# Fitting a helical minibinder to a cyclic nucleotide-binding protein

How does a small protein cover an oily surface without stranding the polar groups around it? That is the problem at this site on a cyclic nucleotide-binding domain-containing protein from Actinomycetes. Its helices, strands and loops present aromatic and aliphatic side chains alongside histidines and arginines, and a 78-residue binder meets them with two helices.

Target sequence: MPTLTTLTDFPVFGDLTREQLMLLDATARDVRHRAGELLFTEGAPAWGCWLITSGEVELETGAPGGGRLVIDTLGPGDVLGWSWLVAPHHWHHTAKARTDVTAVLLDTDRLKNFAATDPGLGYAVTKALFGVLLSRLQATRARLAGGA

Starting binder: MKKIEKIKKELIKEIKKVVKIMDKMEEAFEKIFDNFVFDEGEGYKIVLKFIEVAVKLKEFLTDLIVFLRMLKKEEKKN

In silico complex, binder last:
């Protein structure tokens, strides 16, 4: 399955030009994670951004007294991995595949390099990702309003 | 027991304030980009700053939710 076609299936990138999509595609590859696999670990350098196409990923953090606490679950259409955008650029949580997962993985070091020489690409991609982030925050708001 | 319930109420109140701040950020983002034209370099800088703030607020909200879950767990032990 061509990566460019997969990128156009994400509505978040609907406003990117064809040239911007081709540059974004150059940072991208298809990946698969088996159930139970860690995609990234809290504290490690943040180097990637996953656009989930199938399956579910759980975000988790250490709980007081040991063990893990699942703080969010992401599925198809969701964007995983935001810490590469924010200093100190280390993962704030651990991501673990709950099921088999397929995704498009963006190499965020390469994306940052492209954005340094093409601010238009940087602007278009980050603006799209910000919209996704805001949607996740609104979903969290709705959940809390119902659970108070 | 009443002390835990009071802390839970205050925590829920603060969580709702954080969510409202996030709504206002979305409104500000839309107004800035609807009402002003930036060259792409300046637009990129502005979006990065909004993302930085949004990610930090999301992390703060997550910490509050974890704390609330801890309080509910302690309440059930009684």
């Amino acid at each position: 399955m061509p990566t460019l076609t997969t990128l156009t299936d994400f509505p978040v990138f609907g406003d990117l030009t064809r040239e911007q999509l081709m540059l974004l595609d150059a940072t991208a590859r298809d990946v698969r994670h088996r159930a139970g696999e860690l995609l990234f670990t809290e504290g490690a350098p943040a180097w990637g951004c996953w656009l989930i196409t199938s399956g579910e990923v759980e975000l988790e953090t250490g709980a007081p007294g040991g063990g893990r606490l699942v703080i969010d679950t992401l599925g198809p259409g969701d964007v995983l991995g935001w810490s590469w955008l924010v200093a100190p650029h280390h993962w704030h949580h651990t991501a673990k595949a709950r099921t088999d997962v397929t995704a498009v993985l963006l190499d965020t070091d390469r994306l940052k390099n492209f954005a340094a020489t093409d601010p238009g690409l940087g602007y278009a991609v980050t603006k799209a990702l910000f919209g996704v982030l805001l949607s996740r925050l609104q979903a969290t708001r709705a959940r809390l309003a119902g659970g108070a | 027991m009443k002390k835990i319930e009071k802390i839970k109420k205050e925590l829920i109140k603060e969580i709702k304030k954080v969510v409202k701040i996030m709504d206002k950020m979305e409104e500000a983002f839309e107004k800035i980009f609807d009402n002003f034209v930036f060259d792409e370099g300046e637009g990129y800088k502005i979006v990065l700053k909004f993302i930085e703030v949004a990610v930090k607020l999301k992390e703060f909200l997550t910490d509050l939710i974890v704390f609330l879950r801890m309080l509910k767990k302690e309440e059930k032990k009684n």

All structures and binding effects here are computed rather than measured, and they may be mistaken. Substitutions are always in the binder, and each variant is built on and compared with the running best.

## 1. E52W+I65V

What happens when helix 2 gains a tryptophan and has an isoleucine shortened?

Prediction: The pair is predicted to weaken binding. In the starting binder, E52 grazes the target's V86 and I65 rests on its L144. The variant cannot be placed reliably, so its contacts are unknown. Tryptophan may crowd the interface, or valine may fall short. The starting design stays.

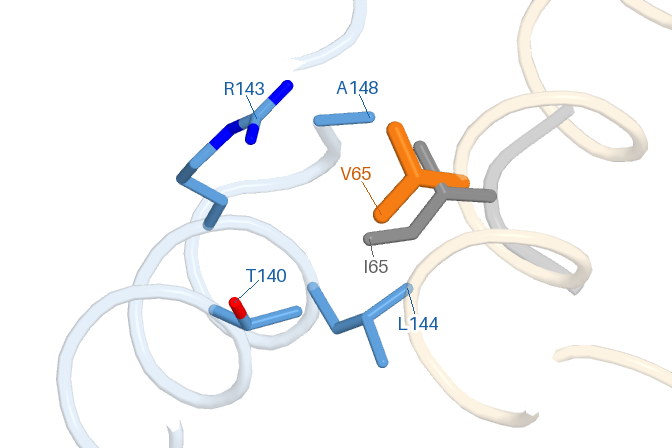
I65V is shown with target T140, R143, L144 and A148, with the old side chain gray, the new one orange and target residues blue. Throughout, dashed lines are the polar contacts of just the one model drawn; the text follows the consensus of the predictions, so the two can differ.

## 2. F50Q+V66Q

What does glutamine do at two hydrophobic positions on helix 2?

Prediction: The calculation disfavors it. Binder F50 originally lies against target F130, and V66 against target L69. No trustworthy pose emerges for the variant, though polar amides are plausibly poor partners for these nonpolar groups. Neither substitution is kept.

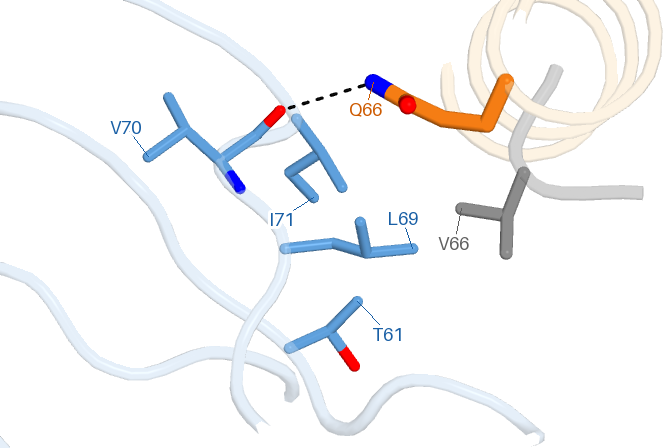
V66Q is shown with target T61, L69, V70 and I71.

## 3. K16F+I51M

How does the binder fare with a new ring on helix 1 and a methionine on helix 2?

Prediction: These substitutions are predicted to strengthen binding. K16 has no steady partner, whereas F16 reaches target A145 and A148. I51 touches target L85, T126 and F130, and the flexible, unbranched M51 adds W82, L129 and L133.

Binder V55 also gains target W82 and L85, and E59 gains a hydrogen bond to target S83, while E26 loses one to target Q138. Broader hydrophobic coverage probably helps, though the credit cannot be divided. This becomes the running best.

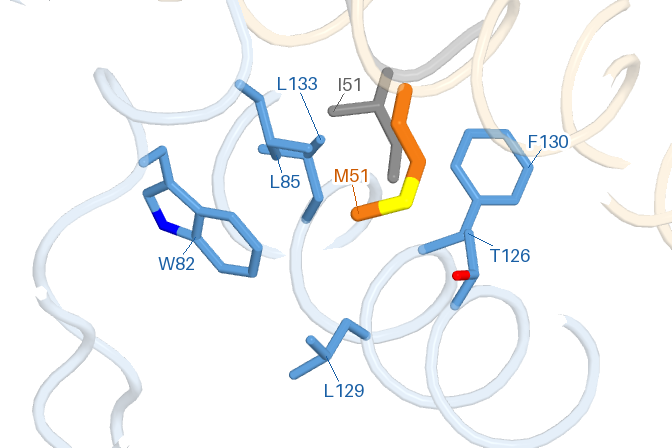
I51M is shown with target W82, L85, T126, L129, F130 and L133.

## 4. Y44P+K72L

What follows from putting proline and leucine into helix 2?

Prediction: The combination is predicted to be damaging. Binder Y44 covers target A115, G122, Y123 and T126, while K72 touches target A148 and hydrogen-bonds to its backbone. The variant's pose is too uncertain to interpret. Proline removes the ring and tends to disrupt helices, and leucine's side chain cannot form hydrogen bonds, so either could be responsible. Both are dropped.

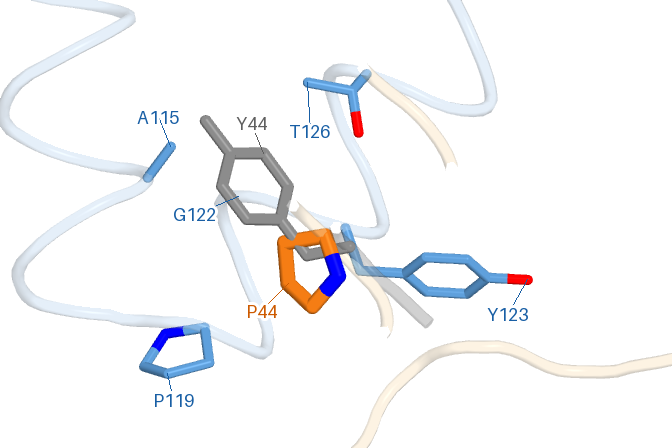
Y44P is shown with target A115, P119, G122, Y123 and T126.

## 5. E59Q+I65L

How does helix 2 respond to two close chemical relatives?

Prediction: They are predicted to be tolerated, with little change. Q59 keeps the glutamate's contact with target H92 but loses the hydrogen bond to S83, which suggests that bond is dispensable. L65 meets target L144 just as isoleucine does. The running best is unchanged.

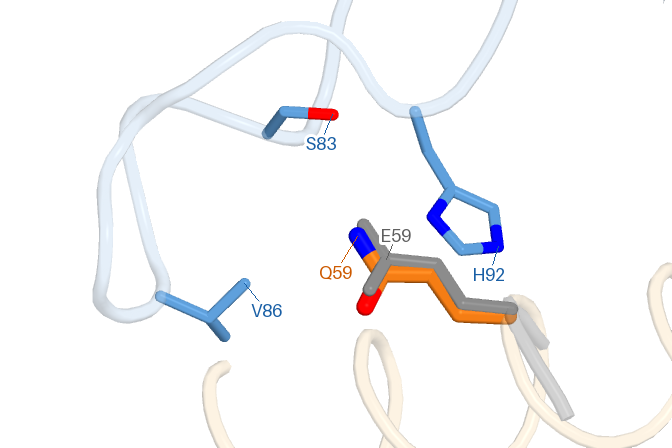
E59Q is shown with target S83, V86 and H92.

## 6. F33S+L61N

What if each helix exchanges a hydrophobic residue for a small polar one?

Prediction: Binding is predicted to weaken. On helix 1, F33 touches target K127 and F130, but serine retains only F130. On helix 2, L61 sits against target T140 and R141, whereas asparagine merely brushes these, L137 and L144. Lost nonpolar packing is a likely cause, and the variant is set aside.

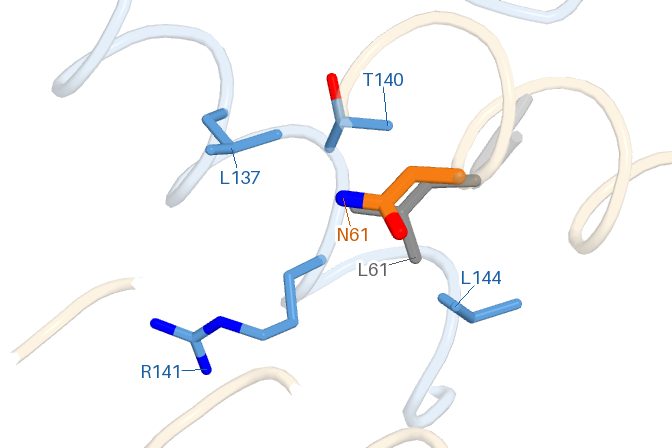
L61N is shown with target L137, T140, R141 and L144.

## 7. D23E+V47A

What comes of a longer acid on helix 1 and a smaller side chain on helix 2?

Prediction: The calculation is essentially indifferent. E23 preserves the aspartate's salt bridge to target R141, and A47, like valine, touches target Y123 and T126. Elsewhere, helix 1 gains contacts with target F130, L133 and L137, while helix 2 loses some with V86, F130 and L133. These shifts may cancel. Neither substitution is carried forward.

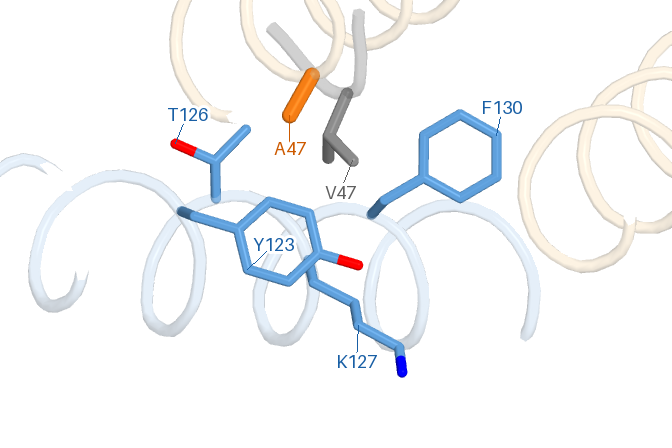
V47A is shown with target Y123, T126, K127 and F130.

## 8. F33Y+Y44F

What is the effect of adding a hydroxyl to one ring and removing it from another?

Prediction: The exchange is disfavored by the calculation. Binder residue 33 moves from target K127 and F130 to Y123. F44 keeps target A115, G122 and Y123 but loses T126. Binder F29 and V37 gain contacts, while A54 and L61 lose target L133 and T140, respectively. Small chemical changes seem to shift packing widely, and neither is kept.

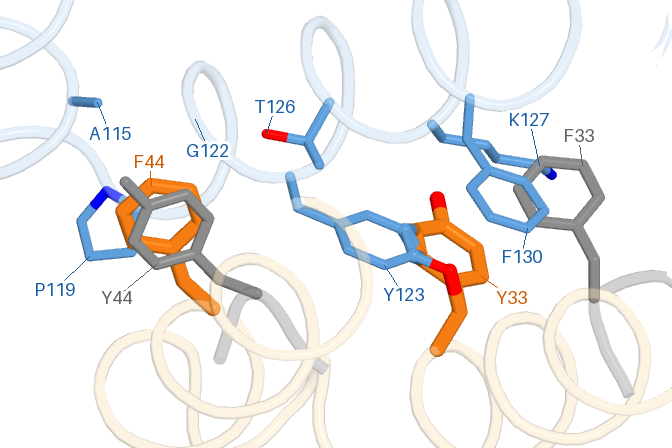
Y44F and F33Y are shown with target A115, P119, G122, Y123, T126, K127 and F130.

## 9. E26S+M70I

How do a serine on helix 1 and an isoleucine late in helix 2 compare?

Prediction: Together they are predicted to be advantageous. Binder E26 lies against target L137, Q138 and R141, forming a salt bridge with the arginine, whereas S26 touches F130 instead. I70 keeps methionine's contact with target P64 and adds L69.

Binder F16 gains target L144 and D23 hydrogen-bonds to target Q138, although F50, E52 and A54 lose contacts. Repacking may outweigh the lost salt bridge. This is the new running best.

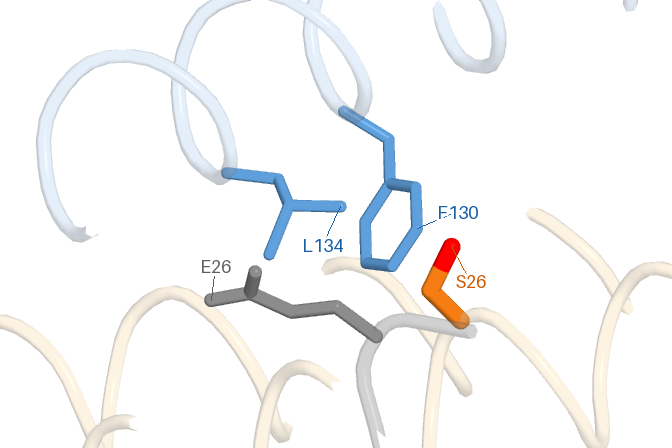
E26S is shown with target F130 and L134, with the old binder laid onto the new pose.

## 10. K73R

What changes when one basic residue replaces another near the end of helix 2?

Prediction: Predicted binding stays about the same. Lysine skims target A63 and G66, while arginine settles against L69. That contact at the edge of the site apparently adds little, and K73 stays.

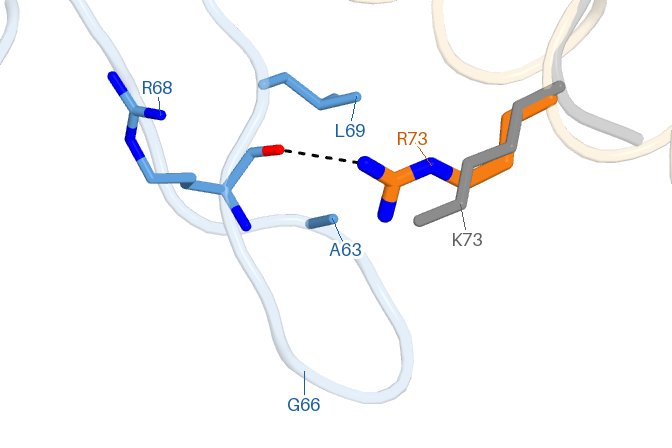
K73R is shown with target A63, G66, R68 and L69.

## 11. K56R+T62D

What do an arginine and an aspartate bring to the middle of helix 2?

Prediction: The calculation favors the pair. R56 keeps lysine's contact with target V86. D62 still touches target I71 but gives up threonine's hydrogen bond to H93, and the binder's neighboring D63 now bonds to that histidine. Binder K58 loses target W82. These contacts do not clearly explain the gain. Both substitutions join the running best.

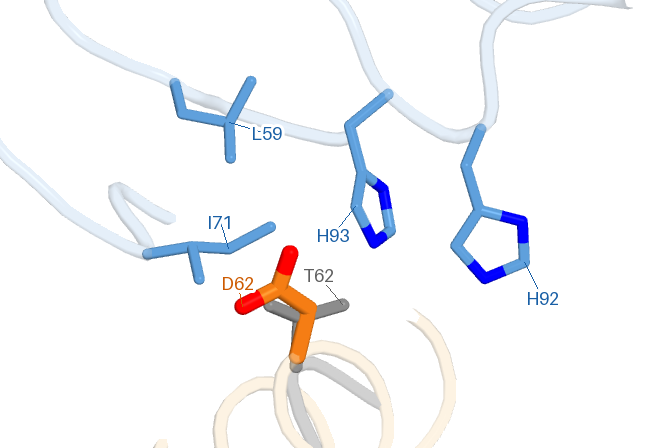
T62D is shown with target L59, I71, H92 and H93.

## 12. F33I+L48F

What if helix 1 loses a ring and helix 2 gains one?

Prediction: This is predicted to weaken binding. F33, now against target Y123, gives way to an isoleucine touching K127 and F130. Binder L48 only grazes target L85 and T126, while F48 presses against both and W84.

Other gains include a salt bridge from D62 to target R143, but F16 loses target A145, and F29 and V47 lose target K127. Added contacts evidently need not improve the overall fit. The running best stands.

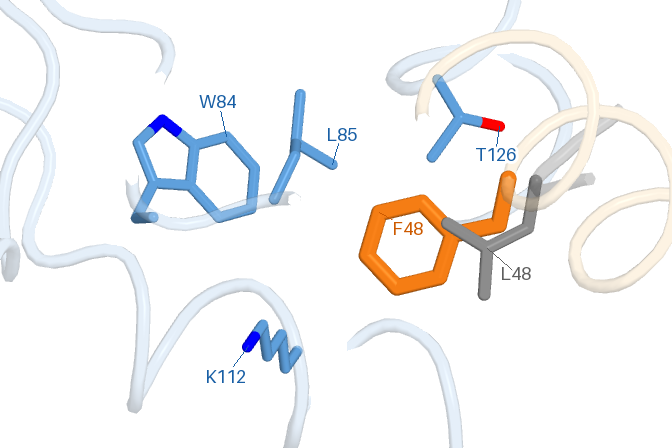
L48F is shown with target W84, L85, K112 and T126.

## 13. G43A+K73Q

How does helix 2 take an added methyl group and a neutral amide?

Prediction: The variant is predicted to strengthen binding. G43 scarcely reaches target Y123, whereas alanine sits against it and generally stabilizes helices better. K73, here hydrogen-bonded to the backbone of target G66, becomes a glutamine resting on L69. Arginine also reaches L69 without a predicted gain, so that contact alone is an unlikely explanation. Both substitutions are carried forward.

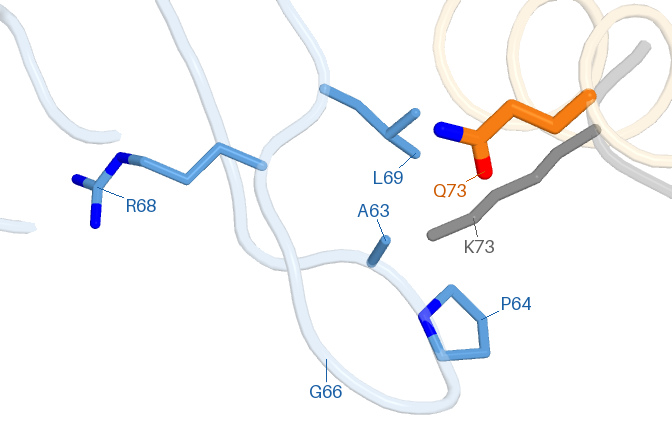
K73Q is shown with target A63, P64, G66, R68 and L69.

## 14. F29L+E59F

What results from leucine on helix 1 and phenylalanine on helix 2?

Prediction: The pair is predicted to be tolerated, without a clear gain. Binder residue 29 switches from target K127 to F130. F59 contacts target W82, S83 and H92 but cannot make glutamate's hydrogen bond to S83. Binder D63 loses its contact with target H92 and its bond to H93, and Q73 leaves target L69. The losses may offset the new packing, and neither substitution is kept.

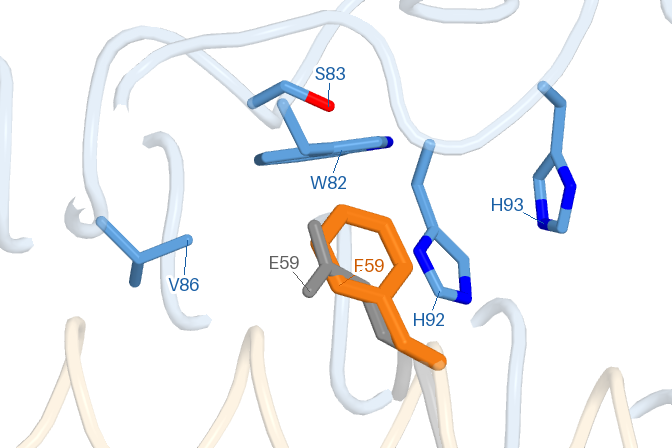
E59F is shown with target W82, S83, V86, H92 and H93.

## 15. V47A+E59F

What happens when that same phenylalanine accompanies alanine at 47?

Prediction: The calculation finds little difference. A47 retains target Y123 and T126 but loses K127. F59 spreads over target W82, S83, V86 and H92, while M51 loses target L133. Binder D63 again parts from both histidines, suggesting that the ring competes with it for space. The running best remains.

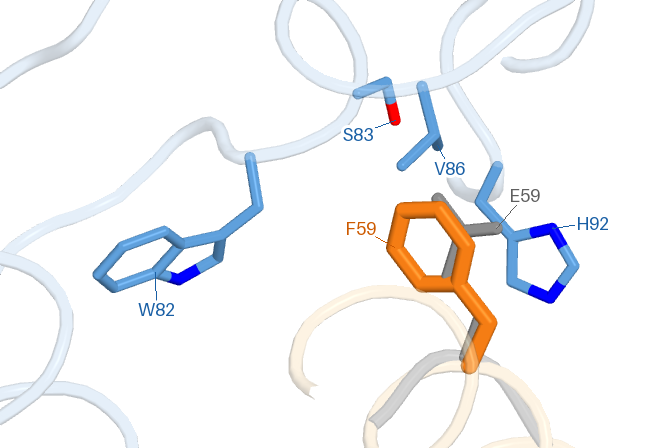
E59F is shown with target W82, S83, V86 and H92.

## 16. M22A

What does trimming a methionine on helix 1 do?

Prediction: It is predicted to be advantageous. M22 touches target L134 and L137, and alanine keeps only L137. Binder V19 shifts from target L137 and Q138 to T140, and F16 loses A145, while M25 gains target F130 and A54 gains L133. This lone substitution earns the credit, perhaps because less bulk lets its neighbors settle better. It is kept.

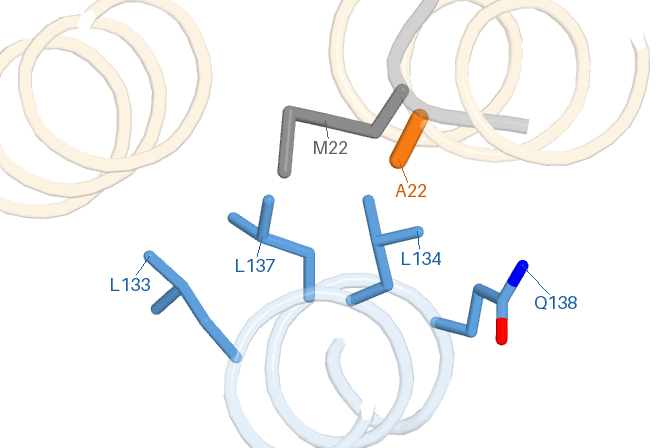
M22A is shown with target L133, L134, L137 and Q138.

## What the target wants

The best design carries K16F+M22A+E26S+G43A+I51M+K56R+T62D+M70I+K73Q. The calculation favors it over the start by a large margin and places its interface with confidence.

Final binder: MKKIEKIKKELIKEIFKVVKIADKMSEAFEKIFDNFVFDEGEAYKIVLKFMEVAVRLKEFLDDLIVFLRILKQEEKKN

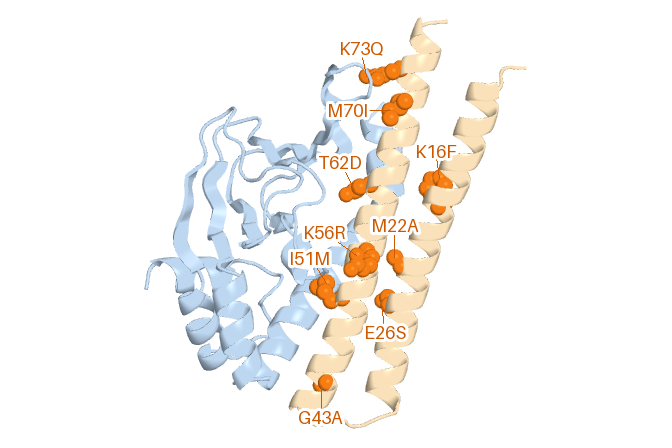
The whole final complex is shown with the target pale blue, the binder pale orange and side chains that differ from the start as orange spheres.

The predictions favor a broad hydrophobic center, with binder M51 and V55 against target W82 and L85, and M25, F29, F50 and A54 around target F130. Binder F33 and Y44 supply rings beside target Y123. Nonpolar side chains at 15, 16, 61 and 65 cover the stretch from target L137 to L144, and those at 66 and 70 meet target I71 and L69, respectively.

Small residues suit binder positions 22, 26 and 43, although only 22 is tested alone. Polar partners complete the modelled interface: binder D23 with target Q138, D62 with R143, D63 with H92 and H93, and R56 and R69 with the target's backbone. Positions 47, 59 and 73 allow some variety.

The predictions argue against proline within helix 2, polar replacements at 50, 61 and 66, large rings at 48 and 52, and replacing F33 or Y44. Each of these warnings comes from paired substitutions, so none is established separately. Overall, the calculation favors side chains that cover the target's nonpolar surface while leaving their neighbors room to fit.